# Nanobody mutations against S-ribosylhomocysteine lyase

The nanobody covered a patch of Helicobacter hepaticus S-ribosylhomocysteine lyase formed by a short strand, its flanking loops and a neighboring helix bearing both charged and nonpolar side chains. All structures and effects on binding were computed, not measured.

Target sequence: MPLLDSFKVDHTKMPAPAVRLAKTMQTPKGDTISVFDLRFTRPNCELLSEKGIHTMEHLIAGFMREHLNNTRVEIIDISPMGCRTGFYMSVVGAPNEYNVKEAWESSMRDVLRICDEKDIPELNIYQCGTAKMHSLKEAQDIAQVVLDKGVSVMNTQELLLKDFA

Starting nanobody: QVQLQESGGGLVQAGGSLRLSCAASGRVSSRFGYGWYRQAPGKEREFVATINSSGSTNYADSVKGRFTISRDNAKNTVYLQMNSLKPEDTAVYYCAADEIENGYLRLAAEDWDYWGQGTQVTVSS

In silico complex, binder last:
Amino acid sequence: MPLLDSFKVDHTKMPAPAVRLAKTMQTPKGDTISVFDLRFTRPNCELLSEKGIHTMEHLIAGFMREHLNNTRVEIIDISPMGCRTGFYMSVVGAPNEYNVKEAWESSMRDVLRICDEKDIPELNIYQCGTAKMHSLKEAQDIAQVVLDKGVSVMNTQELLLKDFA
Amino acid sequence: QVQLQESGGGLVQAGGSLRLSCAASGRVSSRFGYGWYRQAPGKEREFVATINSSGSTNYADSVKGRFTISRDNAKNTVYLQMNSLKPEDTAVYYCAADEIENGYLRLAAEDWDYWGQGTQVTVSS
Repeated sequence: MPLLDSFKVDHTKMPAPAVRLAKTMQTPKGDTISVFDLRFTRPNCELLSEKGIHTMEHLIAGFMREHLNNTRVEIIDISPMGCRTGFYMSVVGAPNEYNVKEAWESSMRDVLRICDEKDIPELNIYQCGTAKMHSLKEAQDIAQVVLDKGVSVMNTQELLLKDFA
Repeated sequence: QVQLQESGGGLVQAGGSLRLSCAASGRVSSRFGYGWYRQAPGKEREFVATINSSGSTNYADSVKGRFTISRDNAKNTVYLQMNSLKPEDTAVYYCAADEIENGYLRLAAEDWDYWGQGTQVTVSS
């Protein structure tokens, strides 16, 4: 069974909230694909609630694109991690971690400005797999914590397990 | 200052049920979350269940489907309903409390500020 890149890093050393460039690859035609770890909680110490992370997913899908997409960068997807400690974001392009940090923090400010649960995008049984599993309040409390602590930048090389360094 | 007092422990036969209570007093706020941990002799204290101020929960895999954490905010009390008990559930059960932001669930035992003194649960075969 192949060892995935995420399994080569020591999760006990990850700060949170933090952004990390997890992977870079090139397409056959030379476009760069970048994958970012948007780590919301310290692994094994805390996790996000099911409703909180689900609402956050719906909100940052748009807000991150507003703050990061341009002529050279396009977000492919932002997916919650199964462990509920963060999201992976894949992009076409090569934004640096500080560009991603700024977009993430700006998106958290946008989350705080939402006044009504009806403004959560795709909140219905037709566009959402569990339309009742949402909480604007929890997503906003998560956003406030991210802003209060500030997003740090973490380096994959400093996190590698000894066998892969 | 927050004080936690567990109750409801005792001796029960395998397959039985118990309900633990943890009453919080002192400077308790509506933003408090709670956790249950357990420690068998010679073992480390292990996570059992947690509940935050919005009512979201998380369970250790070993108890999922058998144990239920709940809270009564009017009484500042958290409960652990334990069903289908097994001899390996034998331990001292501890209640923990701290302020936890909505949307977060705490797992690490060392992150909690307040602890009860524990209540013994013994499951006989």

Numbering ran sequentially along each chain, without an antibody scheme. Every mutation was in the nanobody, and each step was compared with the baseline, the best design up to that point.

## CDR2 and the CDR3 segment facing the helix

Step 1 made Ser54Leu in CDR2, where the serine had hydrogen-bonded to target Glu138. Predicted affinity fell. Leucine rested against target Lys137 and Glu138, probably a poor exchange for a hydrogen bond on this charged surface. Serine stayed.

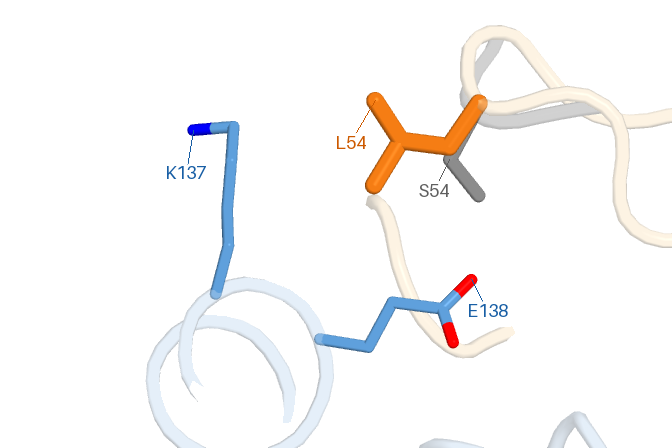
Ser54Leu beside target Lys137 and Glu138, with the old side chain gray, the new one orange and target residues blue. Here and below, any dashes link polar atoms that lie close in one sampled model; the description keeps to bonds found in a majority of the models.

Step 2 combined Glu101Met, Asn102Arg and Tyr104Asn in CDR3. On the target, the glutamate had touched Val145 near Asp141, the asparagine had hydrogen-bonded to Asp141, and the tyrosine had nestled among Thr41, Leu48, Ile142 and Val145. By the model, this variant was far less likely to bind, and it was dropped. It could not be placed reliably. Taking the ring out of a largely nonpolar pocket was one plausible cause.

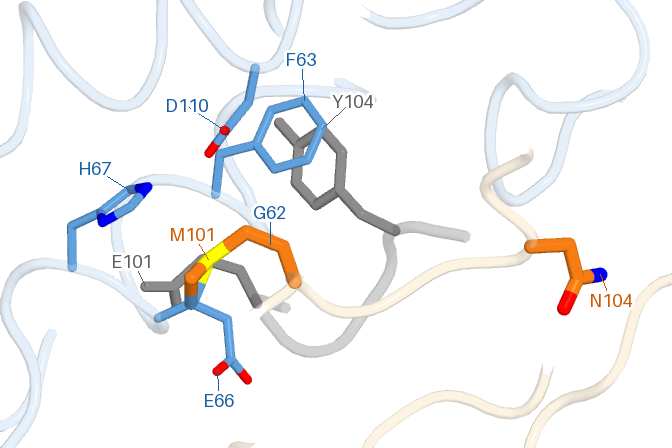
Glu101Met and Tyr104Asn, with the old binder overlaid on the new pose, near target Gly62, Phe63, Glu66, His67 and Asp110.

Step 3 paired Asn58Tyr with Tyr104Phe. The CDR2 asparagine had touched target Leu47 and hydrogen-bonded to target Arg84, while the tyrosine had filled the pocket. The pair was predicted to bind more tightly and became the baseline. Tyr58 kept only the Leu47 contact, and Phe104 held the pocket and reached target Glu46. A ring may have covered Leu47 better, although neither mutation was isolated.

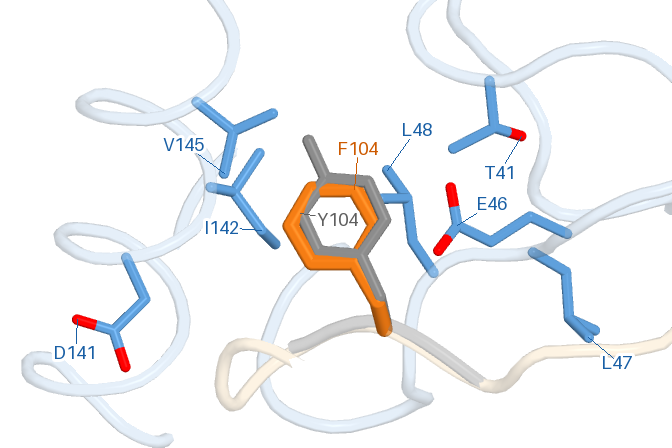
Tyr104Phe among target Thr41, Glu46, Leu48, Ile142 and Val145.

Step 4 introduced Gly103Ser, Phe104Lys and Ala108Met. The glycine and alanine had formed backbone hydrogen bonds with target Ser49 and Cys45, respectively, and the phenylalanine had occupied the pocket. Predicted affinity fell sharply, and the baseline stood. Both backbone bonds survived, but Lys104 gave up the nonpolar contacts and formed a salt bridge with target Glu46, close to the like charge of target Lys149. Binder Glu101 and Asn102 also lost helix contacts. The vacated pocket probably contributed.

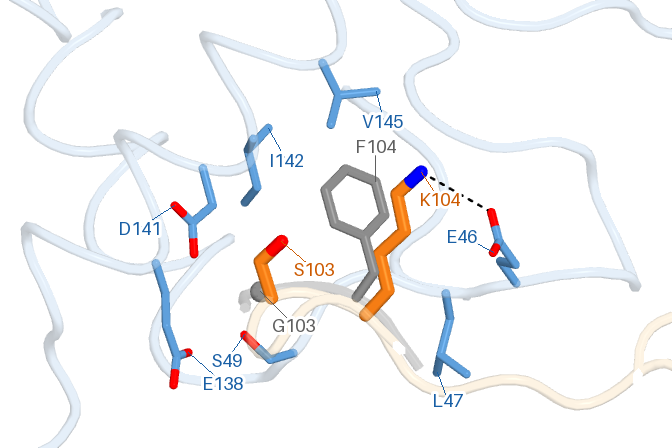
Phe104Lys and Gly103Ser near target Glu46, Ser49, Glu138 and Ile142.

Step 5 made Tyr58Phe, Glu101Pro and Phe104Tyr, at residues that had contacted target Leu47, target Val145 and the pocket, respectively. Predicted affinity rose slightly, and all three were carried forward. The contacts changed little and did not explain the gain. Proline may have stiffened the loop, or helped by removing a negative charge near target Asp141.

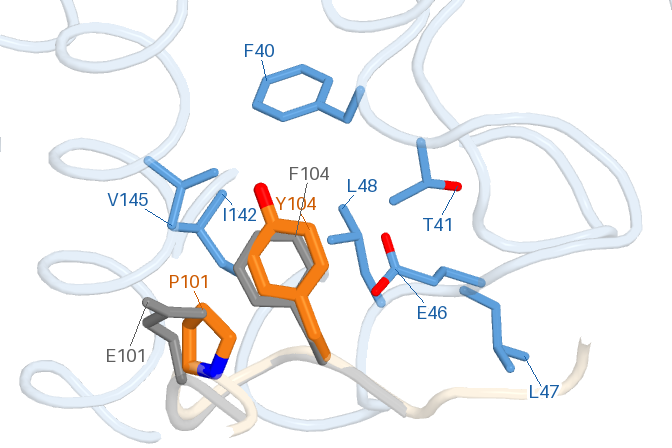
Phe104Tyr and Glu101Pro near target Thr41, Leu48, Ile142 and Val145.

## The strand and the helix's acidic face

Step 6 tried Leu105Ile and Leu107Tyr in CDR3. Along the target, the first leucine had lain against Leu47 and Ser49 and the second against Asn44, Cys45 and Leu47, with backbone bonds to Leu47 and Cys45, respectively. The result was expected to be a weaker binder, so both leucines stayed. Those contacts persisted, Tyr107 reached target Glu46, and binder Arg31 gained a salt bridge to target Asp141. The added contacts left the decline unexplained, though leucine's shape may have fitted better.

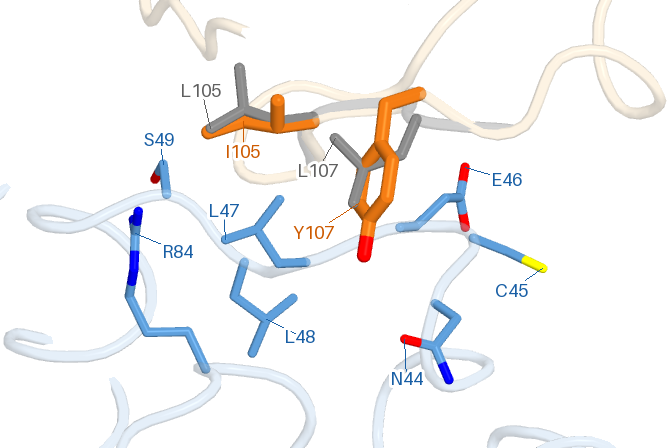
Leu107Tyr and Leu105Ile along target Asn44 through Ser49.

In step 7, Ser56Arg replaced a CDR2 serine that had only grazed target Ser49 and Glu138. The mutant was predicted to bind more weakly and was set aside. Arginine formed a salt bridge with Glu138 but approached the positive target Lys51, and binder Ser54 lost its hydrogen bond. Repulsion and disturbed neighbors probably outweighed the new bridge.

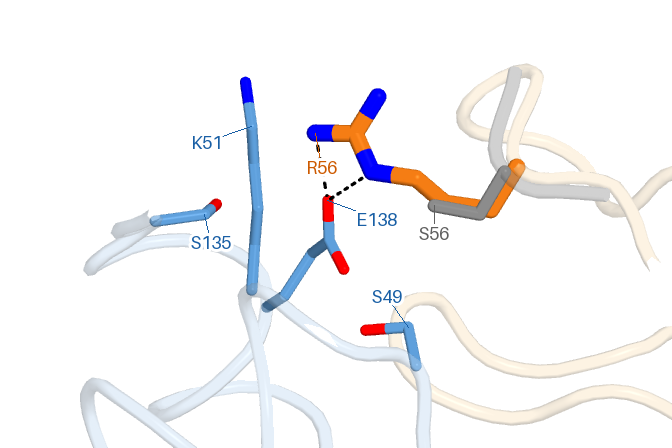
Ser56Arg near target Ser49, Lys51 and Glu138.

Step 8 made Asn102Ser. The asparagine had pressed against target Glu138 and Asp141, hydrogen-bonding to the latter through both side chain and backbone. Predicted affinity rose, and the mutant became the baseline. Serine retained just a hydrogen bond to Asp141, suggesting that a smaller residue could reach this carboxylate with less crowding.

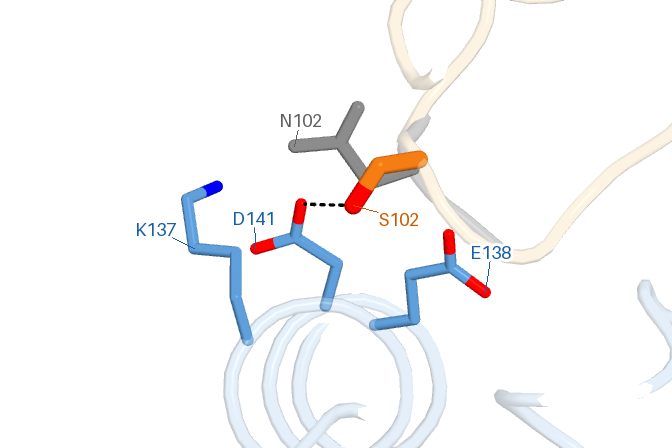
Asn102Ser beside target Lys137, Glu138 and Asp141.

Step 9 tested Leu105Asp, where leucine had lain against target Leu47 and bonded to its backbone. By the model, binding became less likely, and leucine was retained. Aspartate preserved the backbone bond, but binder Arg106 and Leu107 lost packing against target Glu46 and Asn44, respectively. A carboxylate beside nonpolar Leu47 probably shed water without adequate compensation.

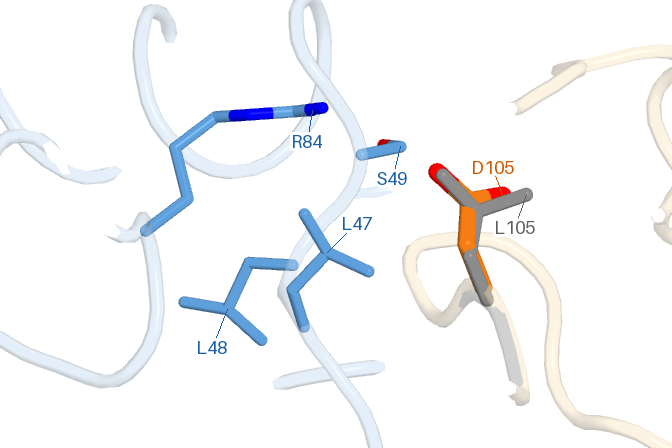
Leu105Asp beside target Leu47, Leu48, Ser49 and Arg84.

## CDR2 contacts and the pocket between strand and helix

Step 10 combined Ser54Leu and Tyr104Phe, changing the serine bonded to target Glu138 and the ring in the pocket. Predicted affinity was essentially unchanged, and the baseline remained. Leu54 touched Glu138, binder Ser56 picked up a hydrogen bond to it, and Phe104 kept the pocket contacts. The tyrosine hydroxyl appeared dispensable, although opposing effects could have canceled.

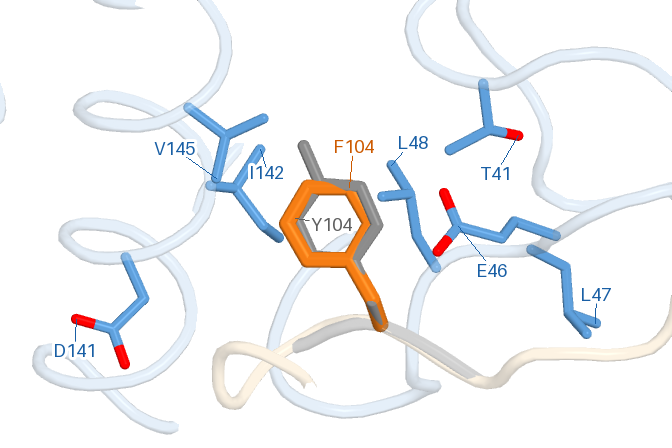
Tyr104Phe amid target Thr41, Leu48, Ile142 and Val145.

Step 11 made Phe58Asp and Ser102Asn. The ring had covered target Leu47, and the serine had bonded to target Asp141. This design was expected to be a much weaker binder and was discarded. Asn102 kept its bond, while Asp58 traded Leu47 for a salt bridge with target Arg84. Binder Leu107 lost some packing, and binder Asp111 lost its salt bridge to target Arg42. Uncovering Leu47 probably added to the cost of reversing step 8.

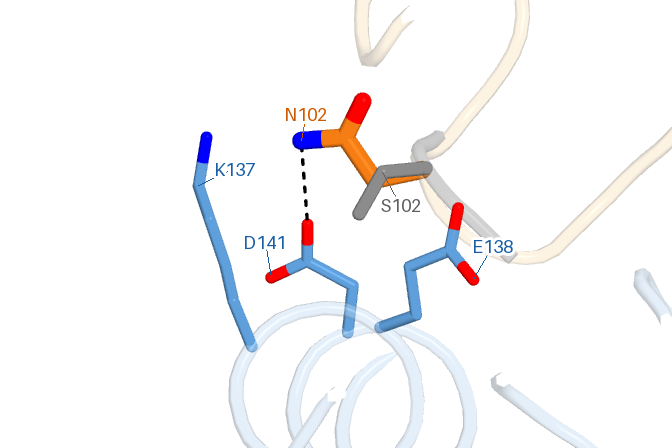
Ser102Asn near target Lys137, Glu138 and Asp141.

Step 12 brought together Ser54Leu, Phe58Tyr and Asp113Ala. The serine had bonded to target Glu138 and the phenylalanine had touched target Leu47, whereas the CDR3 aspartate had no steady partner on the target. Predicted affinity fell, and none was kept. Tyr58 stayed on Leu47, Leu54 met target Lys137 and Glu138, and binder Asn52 and Ser56 bonded to Glu138. The decline echoed step 1, but given step 10, it could not be assigned to leucine alone.

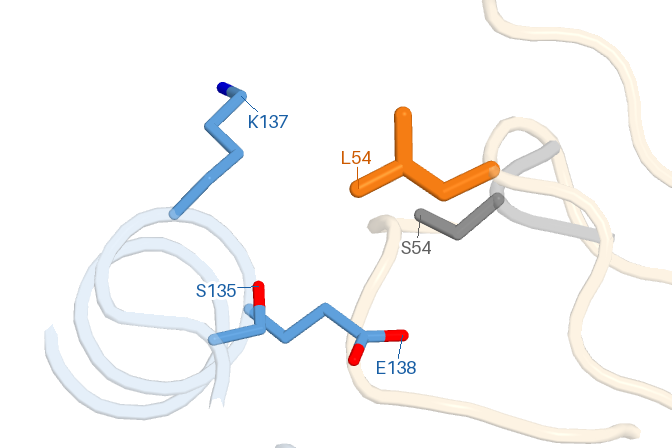
Ser54Leu near target Ser135, Lys137 and Glu138.

Step 13 introduced Phe58Gln, Ser102Glu and Gly103Val, whose original residues had engaged target Leu47, Asp141 and the Ser49 backbone, respectively. The model made this variant far less likely to bind, and the baseline held. No trustworthy arrangement of the complex emerged. Loss of the ring, an added acid facing Asp141 and bulk in place of glycine were all possible causes.

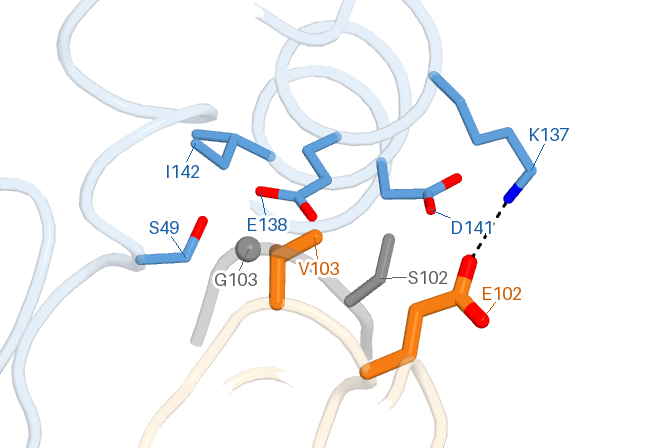
Gly103Val and Ser102Glu near target Ser49, Glu138, Asp141 and Ile142.

Step 14 paired Gly103Val with Tyr104Phe, at the glycine bonded to target Ser49 and the adjacent pocket residue. The pair was predicted to bind far more weakly and was dropped. Valine kept the backbone bond but pushed against target Glu138, Asp141 and Ile142, while Phe104 lost Ile142 and binder Ser54 lost its hydrogen bond. Because phenylalanine had been tolerated earlier, crowding by valine was the likelier cause.

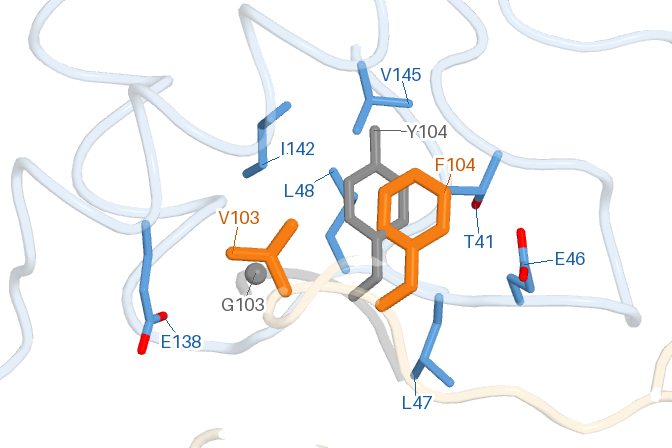
Tyr104Phe and Gly103Val near target Thr41, Leu48, Glu138, Ile142 and Val145.

## CDR3 along the strand and its preceding loop

Step 15 made Ser102His, Leu105His and Leu107Val. On the target, the serine had bonded to Asp141, both leucines had touched Leu47, and the second had also covered Asn44 and Cys45. Predicted affinity fell steeply, leaving the baseline in place. The histidines kept their predecessors' partners and added others, but Val107 retained only its backbone bond. Valine was probably too short, and the histidines may have added unsuitable bulk or polarity.

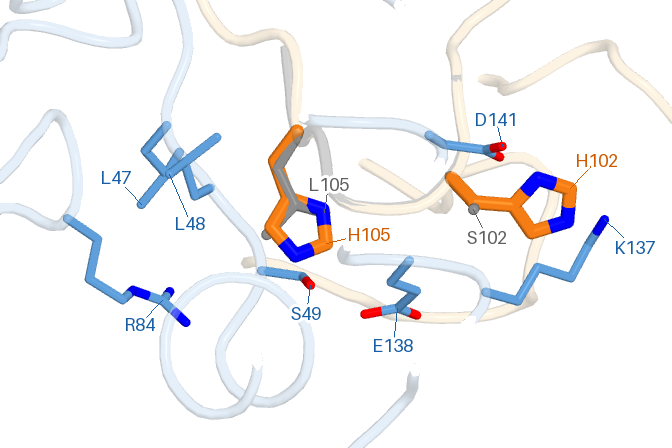
Leu105His and Ser102His near target Leu47, Ser49, Lys137, Glu138 and Asp141.

Step 16 changed the same helix, strand and loop contacts with Ser102Asn, Leu105Asn and Leu107Trp. The variant was expected to be a far weaker binder and was not kept. The hydrogen bonds persisted, but Trp107 exchanged target Leu47 for Glu46. Poorer nonpolar cover of Leu47 may have compounded the return of asparagine at binder position 102.

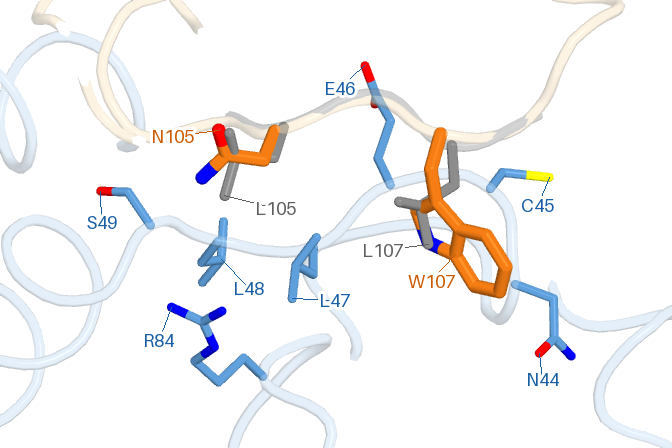
Leu107Trp and Leu105Asn along target Asn44 through Ser49.

In step 17, Arg106His and Asp111Tyr replaced residues that had formed salt bridges with target Glu46 and Arg42, respectively. Predicted affinity held about level, and the baseline was unchanged. Histidine only brushed the target, while tyrosine lay against target Cys45 and Glu46. Either the bridges contributed little, as is common near solvent, or new contacts offset their loss.

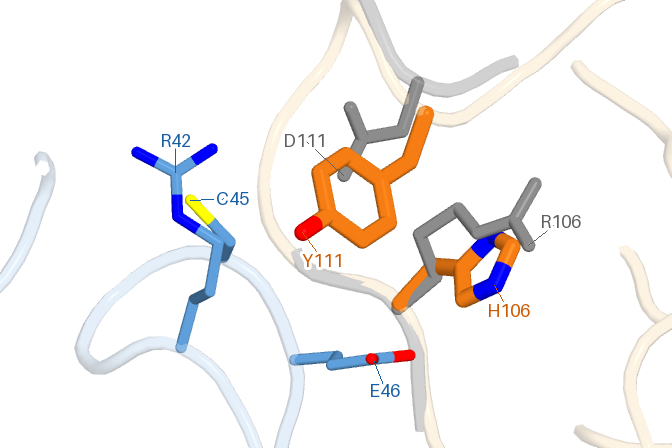
Asp111Tyr and Arg106His near target Arg42, Cys45 and Glu46.

Step 18 combined Ser102Asn, Leu105Ile and Ala108Phe, at residues that had contacted target Asp141, Leu47 and Cys45, respectively. The combination was predicted to bind more weakly and was set aside. Each kept its partner, but binder Leu107 lost target Asn44, and binder Asp111 approached the like-charged target Glu46. Reversing step 8 may have accounted for some of the decline.

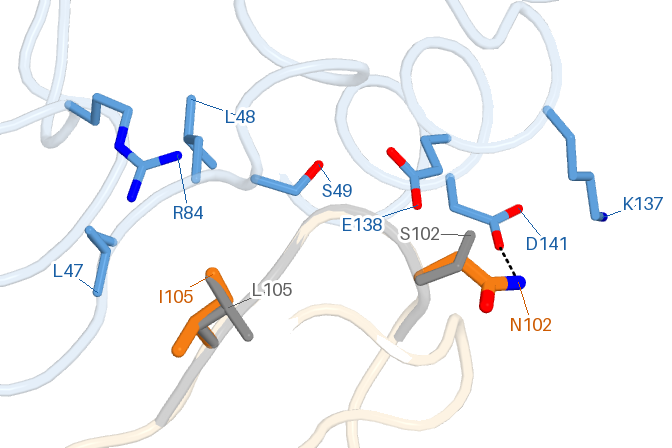
Leu105Ile and Ser102Asn near target Leu47, Ser49, Glu138 and Asp141.

Step 19 tested Ala108Met alone, where alanine had touched target Cys45 and bonded to its backbone. By the model, binding was about as likely as before, so alanine stayed. Methionine made the same contacts, suggesting that the position had spare room and that the loss in step 4 came from the other mutations.

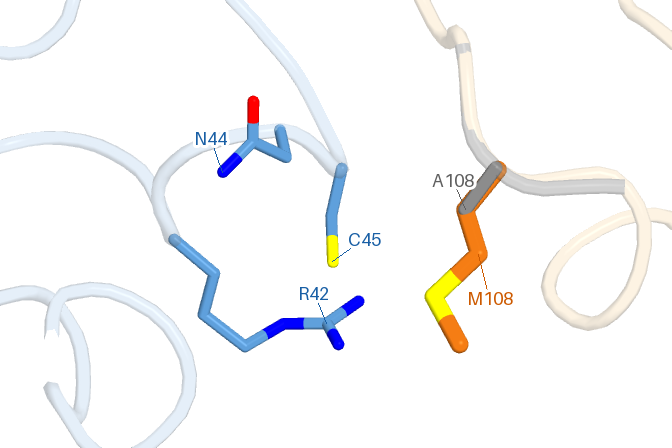
Ala108Met beside target Arg42, Asn44 and Cys45.

## The whole interface

The best design was the baseline set in step 8, which carried Asn58Phe, Glu101Pro and Asn102Ser. It was predicted to bind far more tightly than the starting nanobody, and its interface was modelled with confidence.

Final nanobody: QVQLQESGGGLVQAGGSLRLSCAASGRVSSRFGYGWYRQAPGKEREFVATINSSGSTFYADSVKGRFTISRDNAKNTVYLQMNSLKPEDTAVYYCAADEIPSGYLRLAAEDWDYWGQGTQVTVSS

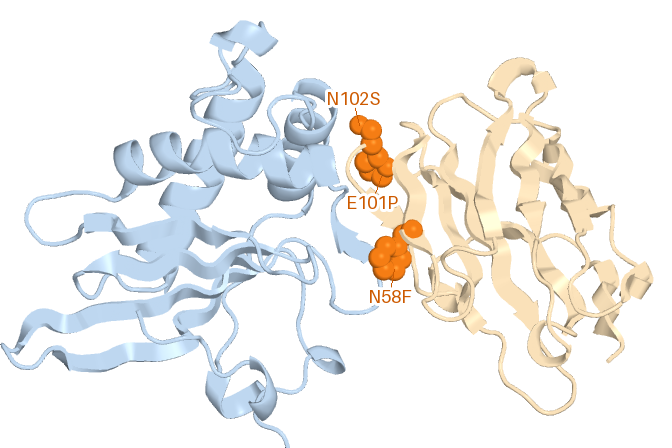
The final complex, with the target pale blue, the binder pale orange and side chains that differ from the start as orange spheres.

The predictions favored a CDR3 whose backbone paired with target Ser49, Leu47 and Cys45, and which placed tyrosine or phenylalanine at position 104 among target Thr41, Leu48, Ile142 and Val145. Around target Leu47, they favored an aromatic ring at binder position 58 and leucines at 105 and 107. Against the helix, they preferred compact binder residues: Gly103, Ser102 bonded to target Asp141 and, less firmly, Ser54 bonded to target Glu138 and Pro101 on target Val145. Binder positions 106, 108 and 111 tolerated some change without a predicted gain.

The predictions disfavored aspartate at binder position 105, arginine at 56 and residues larger than serine at 102. On the evidence of combined mutations, they also disfavored bulk at 103, asparagine or lysine at 104, aspartate or glutamine at 58, and replacing Leu107. New salt bridges did not raise predicted affinity when they came at the expense of existing packing or hydrogen bonds.